Researcher: The site on this target, an FF domain-containing protein from Pentapetalae, has a leucine set among charged residues, with two aspartates before it and an arginine after. How does our 82-residue minibinder meet it?

Target: MTDSRIHCGLLPLKKAAEEKAQARRDAASASFKSMLKEQGDITFNSRWSKVKESLRDDLRYKSMKHEDREFLFNEYISELKAAEHAAERETRAKRDEQEKLW

Starting binder: SGYVRDRDIRALYRFLKWLEREVDEELRRRVRYFIRELRRVDRSKDVRRFRRILFMVSQALIAAGMIPFAKAVIDLLREYLD

Predicted complex (target, then binder):
Amino acid sequence: MTDSRIHCGLLPLKKAAEEKAQARRDAASASFKSMLKEQGDITFNSRWSKVKESLRDDLRYKSMKHEDREFLFNEYISELKAAEHAAERETRAKRDEQEKLW
Amino acid sequence: SGYVRDRDIRALYRFLKWLEREVDEELRRRVRYFIRELRRVDRSKDVRRFRRILFMVSQALIAAGMIPFAKAVIDLLREYLD
């Protein structure tokens, strides 16, 4: 046998390429989320169809693949919802603590 | 014919400020230089200086392996070459 598509020398190169691709996606995702945080007016009720119009000129928007943009926006919305829920829990706990003092 | 759009200056400025926060010291020093030059372009609206900044930013990004960002900057530069 002389032709194998799974030669040991090929496996390390393929794995290295996949690791580099993952690192690029992580960096692009981080930049996109930083762009969303900078808007200041995005809330968990914001809609992608409206938000994206203000972002079209941003280089971090343009550097992100079209198919990934809304997915990342929805992840950011989920983070905002989780933060809102955590804040409500903290406020309720503070009220409960004060009521114990009568 | 030699007109720089304010929205493109703003887009590049926002991007450079993000880079300044996120990159290592070597690239950060170059980014600070680009920010200073961009402030001069904002005052002068000198399209030749703007094109030069875009080119230098794209080359720095390529050298840093930040290819998707370099492509976005090159695409912007192309709008000013025609």

Modeller: All the structures and binding outcomes here are predicted from models of the complex, not measured. From the binder's first helix, F15 rests against that leucine, target L59, and its neighbour R60. Binder W18 lies against target S31 and R60, while binder R21 forms a salt bridge with E38 but sits near the like-charged R60. From the fourth helix, P68, F69 and A72 gather around target S63.

Researcher: What does the binder mutation F69N do?

Modeller: It is predicted to boost binding, and it becomes the working design. The phenylalanine lay against target S31 and S63, whereas asparagine hydrogen-bonds to both. Serine hydroxyls offer polar partners, so an amide probably suits this spot better than a ring. Binder P68 also gains contact with target A28.

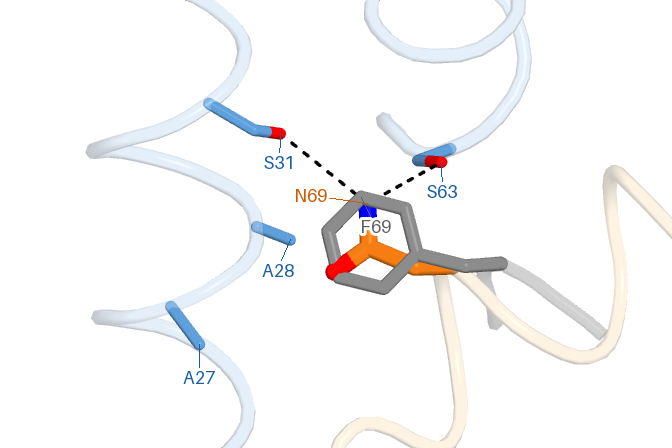
F69N near target A27, A28, S31 and S63, with the old side chain gray, the new one orange and target residues blue. Dashes in these pictures mark polar contacts in a single prediction; a bond that most other predictions lack is treated as absent in the text.

Researcher: And R14A, in the first helix?

Modeller: Computed binding goes down, so R14 stays. The arginine only brushes target D58 and R60, and alanine keeps just a faint touch on R60. Such light contacts explain little, though a positive charge near the acidic D58 may help.

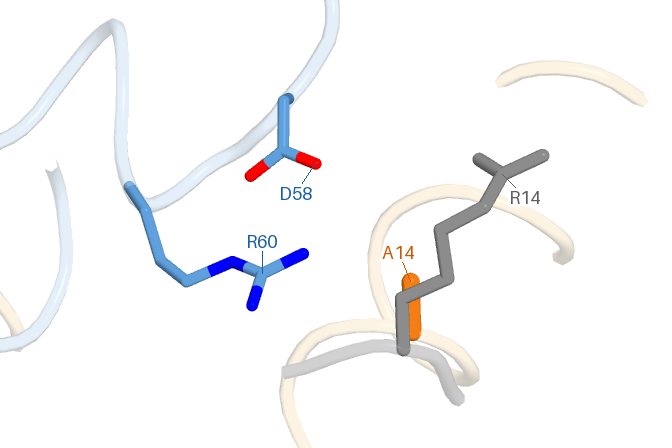
R14A beside target D58 and R60.

Researcher: What about A11M with P68N?

Modeller: The pair scores above the working design and is carried forward. Alanine at 11 hardly reached target D57 and L59, but methionine lies across D57, D58, L59 and K62. Its long, flexible side chain can cover both the leucine and the hydrocarbon parts of charged neighbours. At 68, the proline's contact with target A28 gives way to light touches on R24, R25, A28 and S63.

Nearby, binder R7 gains a salt bridge and close contact with D57, and R14 hydrogen-bonds to the D57 backbone. The methionine is a plausible contributor, but the two mutations are not separated.

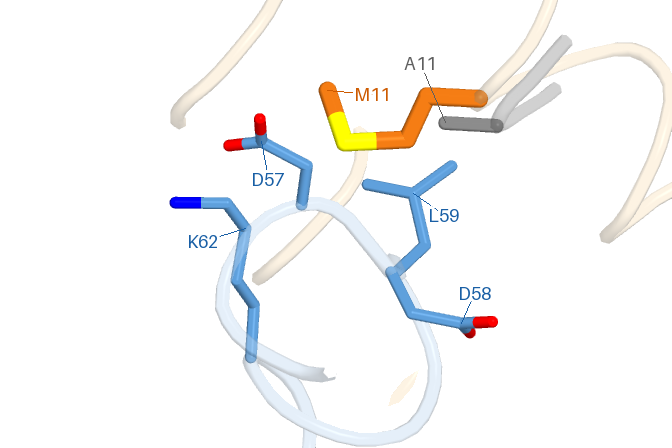
A11M with target D57, D58, L59 and K62.

Researcher: Suppose we combine R7A, R14M and V73H.

Modeller: Computed binding goes down sharply, and none is kept. Binder R7 loses its hold on target D57. Replacing R14 removes the backbone hydrogen bond and a salt bridge with D58, though it also relieves a like-charge encounter with R60. Histidine at 73 sits more closely against target L59 than valine did. Stripping the arginines from an acidic loop is a likely cost, although a buried polar histidine could hurt too.

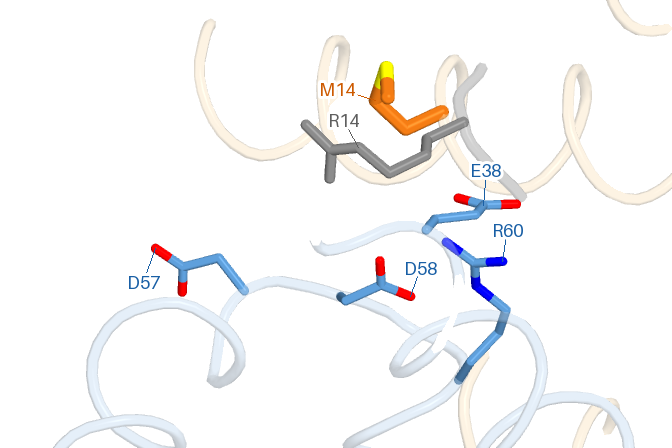
R14M with target E38, D57, D58 and R60.

Researcher: How do K17R, V47L and I67G fare together?

Modeller: They are predicted to boost binding, and all three join the working design. Binder positions 17 and 47 have no lasting target contact before or after. I67 leaned on target R24, and with glycine hardly reaching it, binder N68 settles against R24 instead. Both the R7 and R14 salt bridges disappear, as does R14's closeness to the like-charged R60. Removing bulk at 67 may let the helix seat differently, but these contacts don't clearly explain the gain.

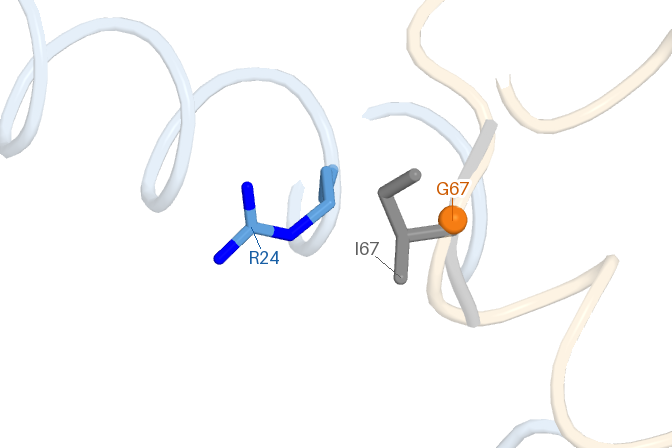
I67G beside target R24.

Researcher: What happens with L12W and N69D?

Modeller: This step scores far below the working design and is dropped. The binder can no longer be placed reliably, so the new contacts are unknown. L12 only grazed target L59, and tryptophan may be too large there. Aspartate resembles N69 in shape, but it brings a charge and lacks the amide's hydrogen-bond donor, which could upset the pairing with target S31 and S63.

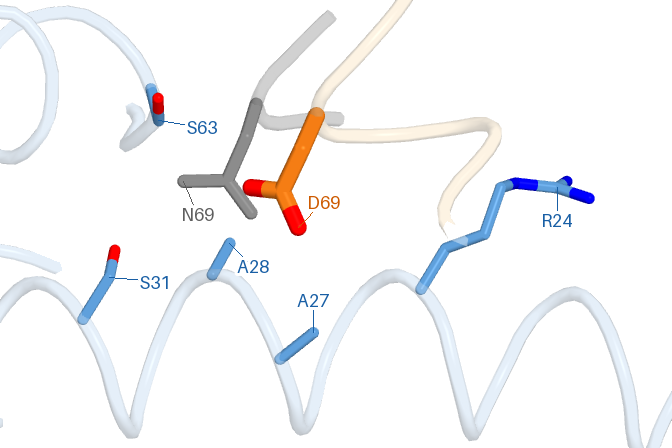
N69D laid onto the earlier design's pose, with target R24, A27, A28, S31 and S63.

Researcher: And Q59R, in the binder's third helix?

Modeller: Computed binding stays about level, so the glutamine remains. Neither side chain makes a steady contact with the target, leaving the added charge without an evident partner.

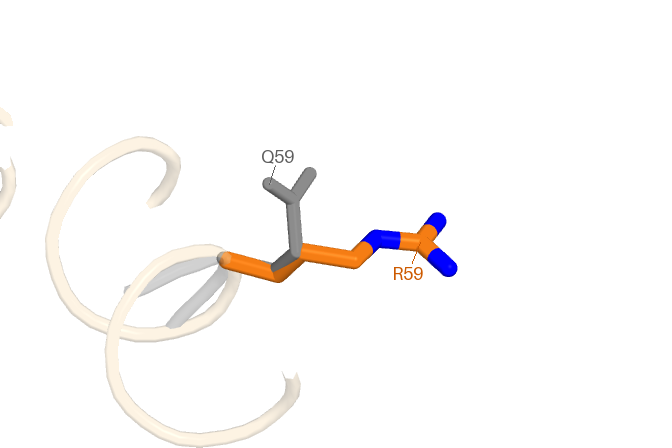
Q59R, with no target residue close enough to draw.

Researcher: What comes of N69S with L76F?

Modeller: They are predicted to diminish binding greatly and are set aside. The model finds no dependable placement for this binder. Serine can hydrogen-bond, but it may be too short to span target S31 and S63 as asparagine does. Binder L76 lightly touched target L59, and a rigid ring there might disturb the fit. Either could be responsible.

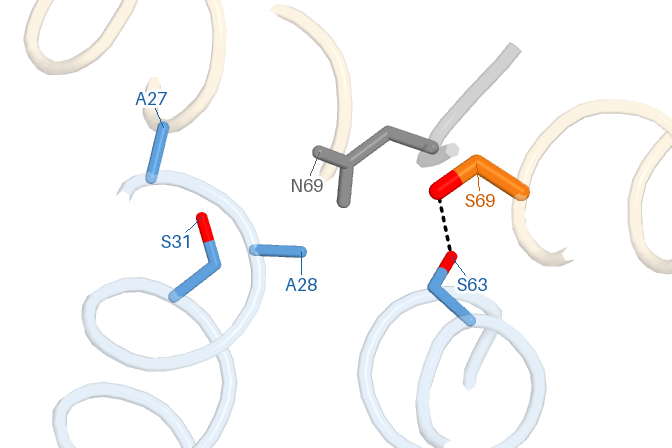
N69S near target A27, A28, S31 and S63.

Researcher: How about L12M, F15A and V73I?

Modeller: Computed binding goes down a long way, so the working design stands. Binder F15 covered target L59 and R60, while alanine reaches only L59. Methionine at 12 loses the slight touch on L59, and isoleucine at 73 moves closer to it. Binder R14 trades its D57 backbone bond for a salt bridge with D58, R7 leaves D57, and W18 leaves target S34. Losing the central ring may loosen the whole first helix, though this step doesn't isolate it.

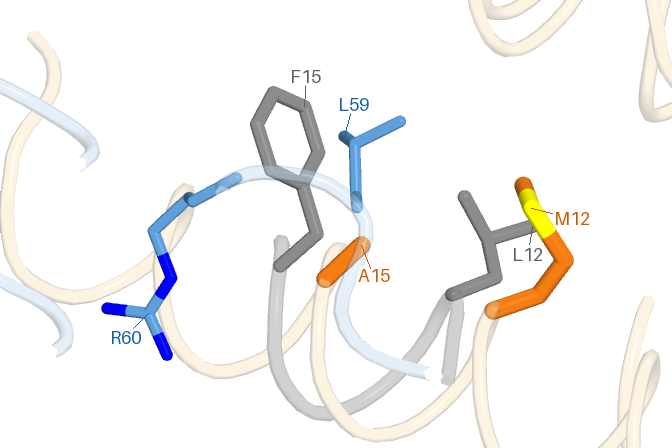
F15A and L12M with target L59 and R60.

Researcher: And R14Q together with G67A?

Modeller: That scores below the working design and isn't retained. Glutamine only skims target D57, D58 and R60, without the arginine's hydrogen bond to the D57 backbone. Alanine at 67 presses against target R24, and binder N68 loses its contact there. The result fits the earlier preference for arginine at 14, but the added methyl at 67 may matter as well.

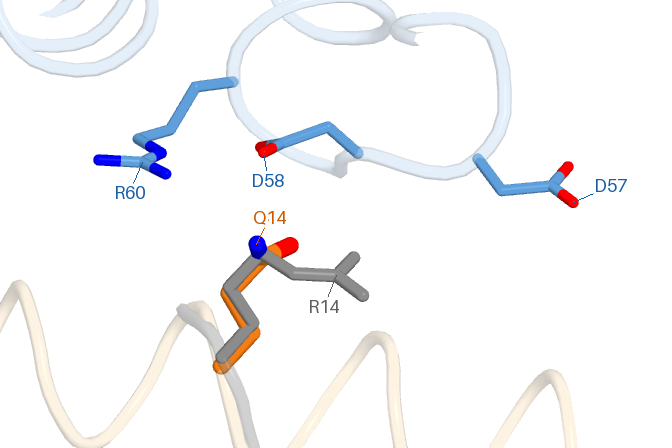
R14Q near target D57, D58 and R60.

Researcher: What does K71A do?

Modeller: Predicted binding is essentially unchanged, and K71 stays. Although it belongs to the binder's fourth helix, neither lysine nor alanine engages the target from this position.

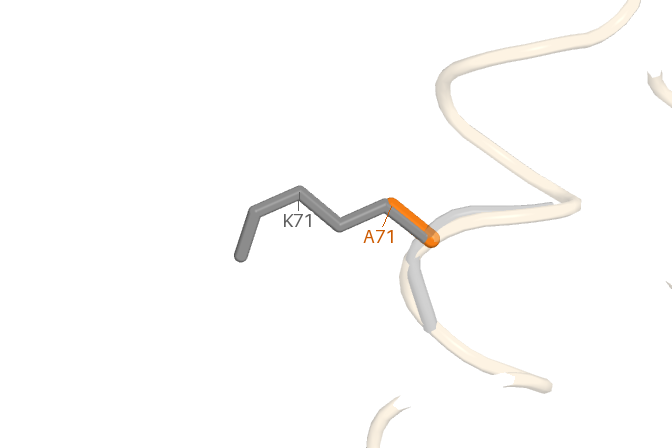
K71A, with no target residue near enough to show.

Researcher: What if we make R7V, R21K and N69D?

Modeller: The combination scores far below the working design and is discarded. Its position on the target is too uncertain to read contacts from. The mutations alter the residues that met target D57, E38 and the two serines. Lysine preserves the charge at 21, whereas valine is much shorter than R7. Both variants carrying N69D fare badly, which casts suspicion on it, but it never appears alone.

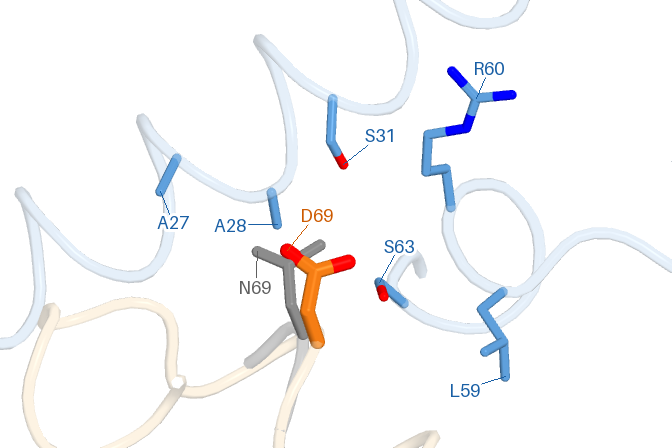
N69D overlaid on the earlier design's pose, with target A27, A28, S31, L59, R60 and S63.

Researcher: How does the binder take R14Q, N69Q and L76E?

Modeller: Computed binding goes down steeply, and we keep none of them. No trustworthy binding arrangement emerges. Glutamine retains N69's amide, but its extra length may misalign it with target S31 and S63. The arginine that bonded to the D57 backbone is gone too, and glutamate at 76 puts a charge where leucine bordered the hydrophobic target L59. Their shares of the loss are unknown.

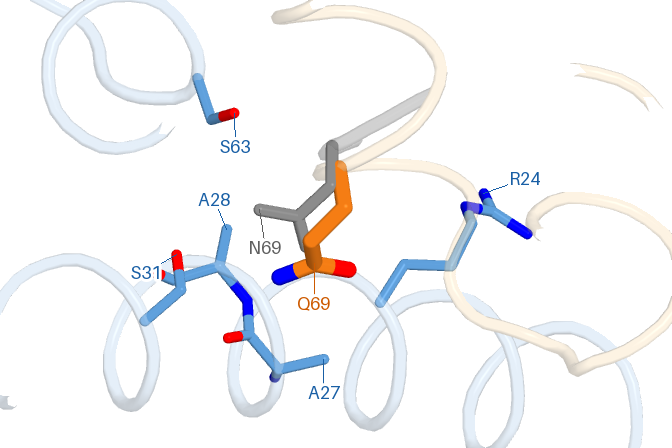
N69Q placed on the earlier design's pose, with target R24, A27, A28, S31 and S63.

Researcher: And R7M, R14I and F15D?

Modeller: These are predicted to diminish binding severely, so the working design holds. The modelled placement is unreliable. Both arginines that met target D57 become hydrophobic, while the ring over L59 and R60 becomes a small acid. Aspartate might attract R60, but it is a poor cover for leucine and could repel target D57 and D58.

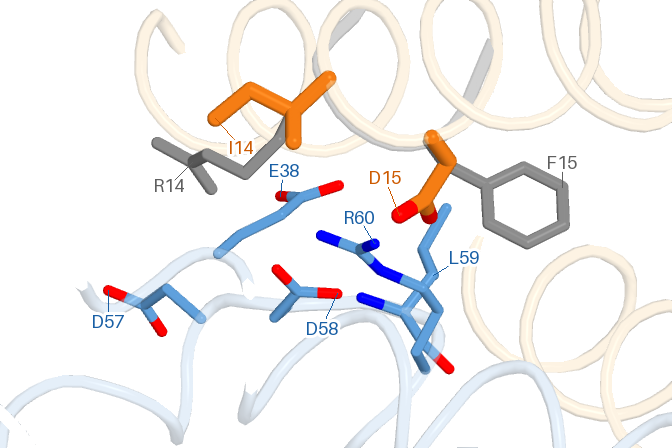
F15D and R14I laid onto the earlier design's pose, with target E38, D57, D58, L59 and R60.

Researcher: What about D42H, in the second helix?

Modeller: It scores about even with the working design and isn't adopted. Binder position 42 has no persistent target contact with either side chain.

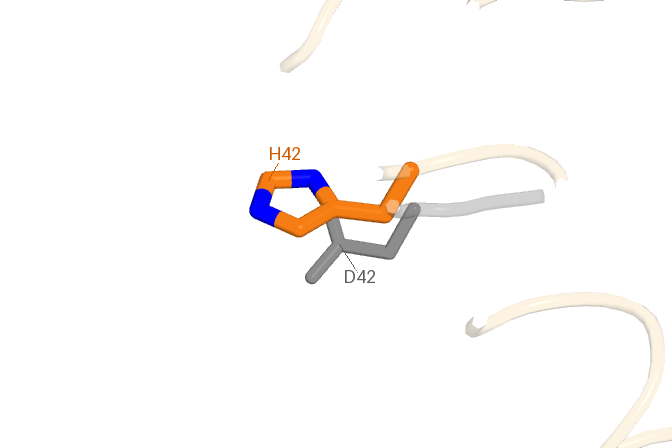
D42H, with no target residue within drawing range.

Researcher: And I9V?

Modeller: Computed binding hardly moves, so I9 remains. Neither residue holds a contact with the target, and the binder appears to tolerate one less carbon here.

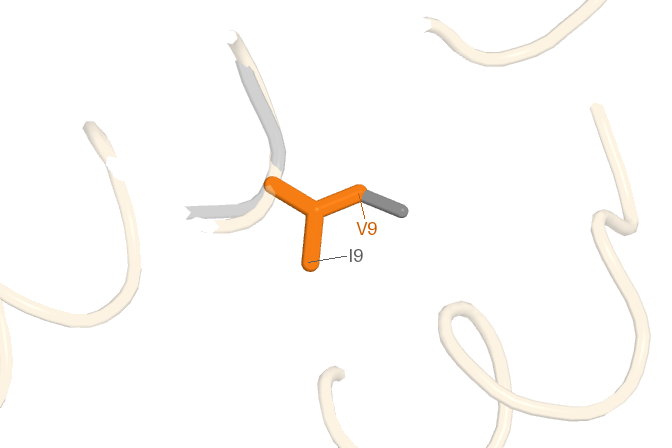
I9V, with no target residue close enough to appear.

Researcher: What follows from M11A, N68E and N69M?

Modeller: They score far below the working design and are left behind. Alanine at 11 gives up methionine's broad coverage, just skimming target D57 and L59, and binder R7 and R14 lose their D57 contacts. That reverses the pattern seen when M11 arrived, suggesting it helps seat this helix. Methionine at 69 touches target A27 but loses the serine hydrogen bonds. Glutamate at 68 lies against target R24 and A28. The losses at 11 and 69 are both plausible causes.

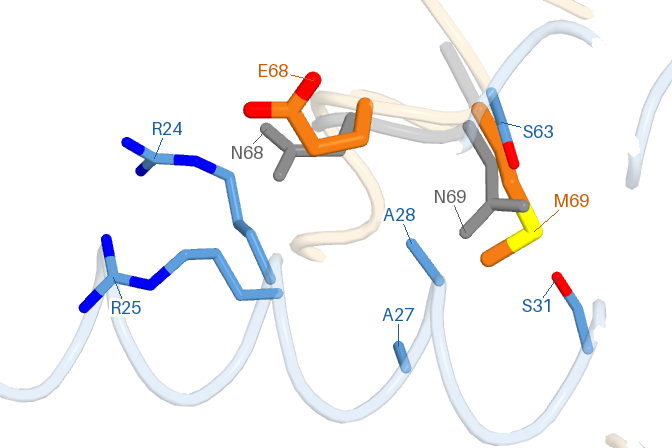
N69M and N68E with target R24, R25, A27, A28, S31 and S63.

Researcher: What does R21V do by itself?

Modeller: Predicted binding is much the same, and R21 is retained. Valine loses the salt bridge with target E38, but also ends the like-charge approach to R60. Those effects may cancel, or an exposed salt bridge may simply contribute little.

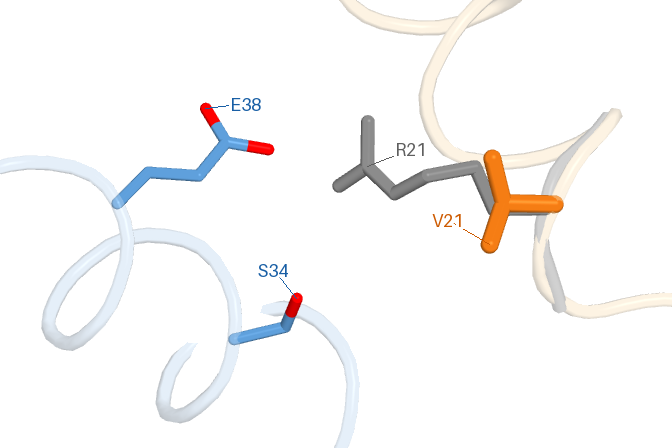
R21V near target S34 and E38.

Researcher: And N68F?

Modeller: It scores on a par with the working design, so N68 stays. Asparagine met target R24, while phenylalanine spreads over R24, R25 and A28, and binder M66 gains contact with A27. The extra contact brings no clear computed benefit.

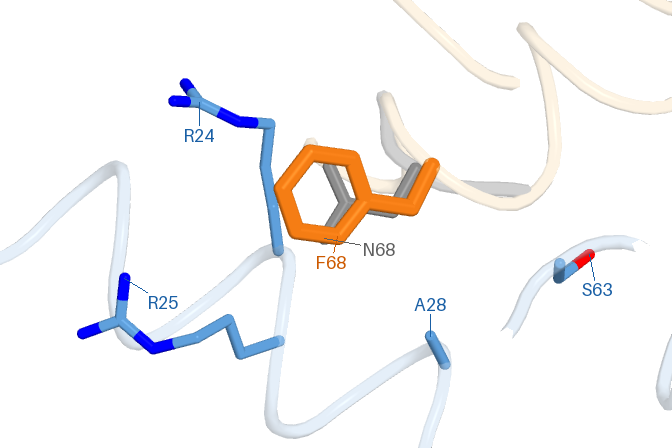
N68F with target R24, R25, A28 and S63.

Researcher: Which design comes out best overall?

Modeller: The one carrying A11M, K17R, V47L, I67G, P68N and F69N. It scores far above the start, with a confidently predicted interface.

Final binder: SGYVRDRDIRMLYRFLRWLEREVDEELRRRVRYFIRELRRVDRSKDLRRFRRILFMVSQALIAAGMGNNAKAVIDLLREYLD

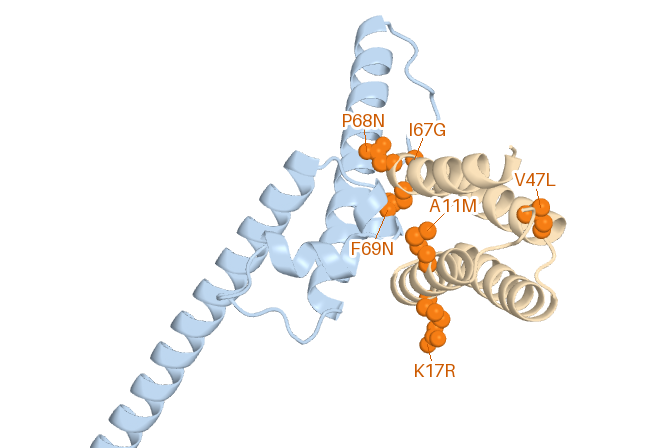
The final complex, with the target pale blue, the binder pale orange and side chains that differ from the start as orange spheres.

Researcher: So what does this target want from a binder?

Modeller: The predictions favor hydrophobic cover over target L59, from a long side chain at binder position 11 and an aromatic ring at 15, with arginines at 7 and 14 beside target D57. Asparagine at 69 suits target S31 and S63, and is the one gain isolated by a single mutation. Binder W18, which covers S31, S34 and R60 and hydrogen-bonds to S34, and A72, against K62 and S63, complete the interface but are never varied. Glycine at 67 accompanies the best result, while 21 and 68 tolerate quite different side chains.

The predictions argue against shortening R14 and, on evidence from combined mutations, against shrinking M11 or F15, replacing N69, or putting bulky or charged groups at 12 and 76 beside the target's leucine.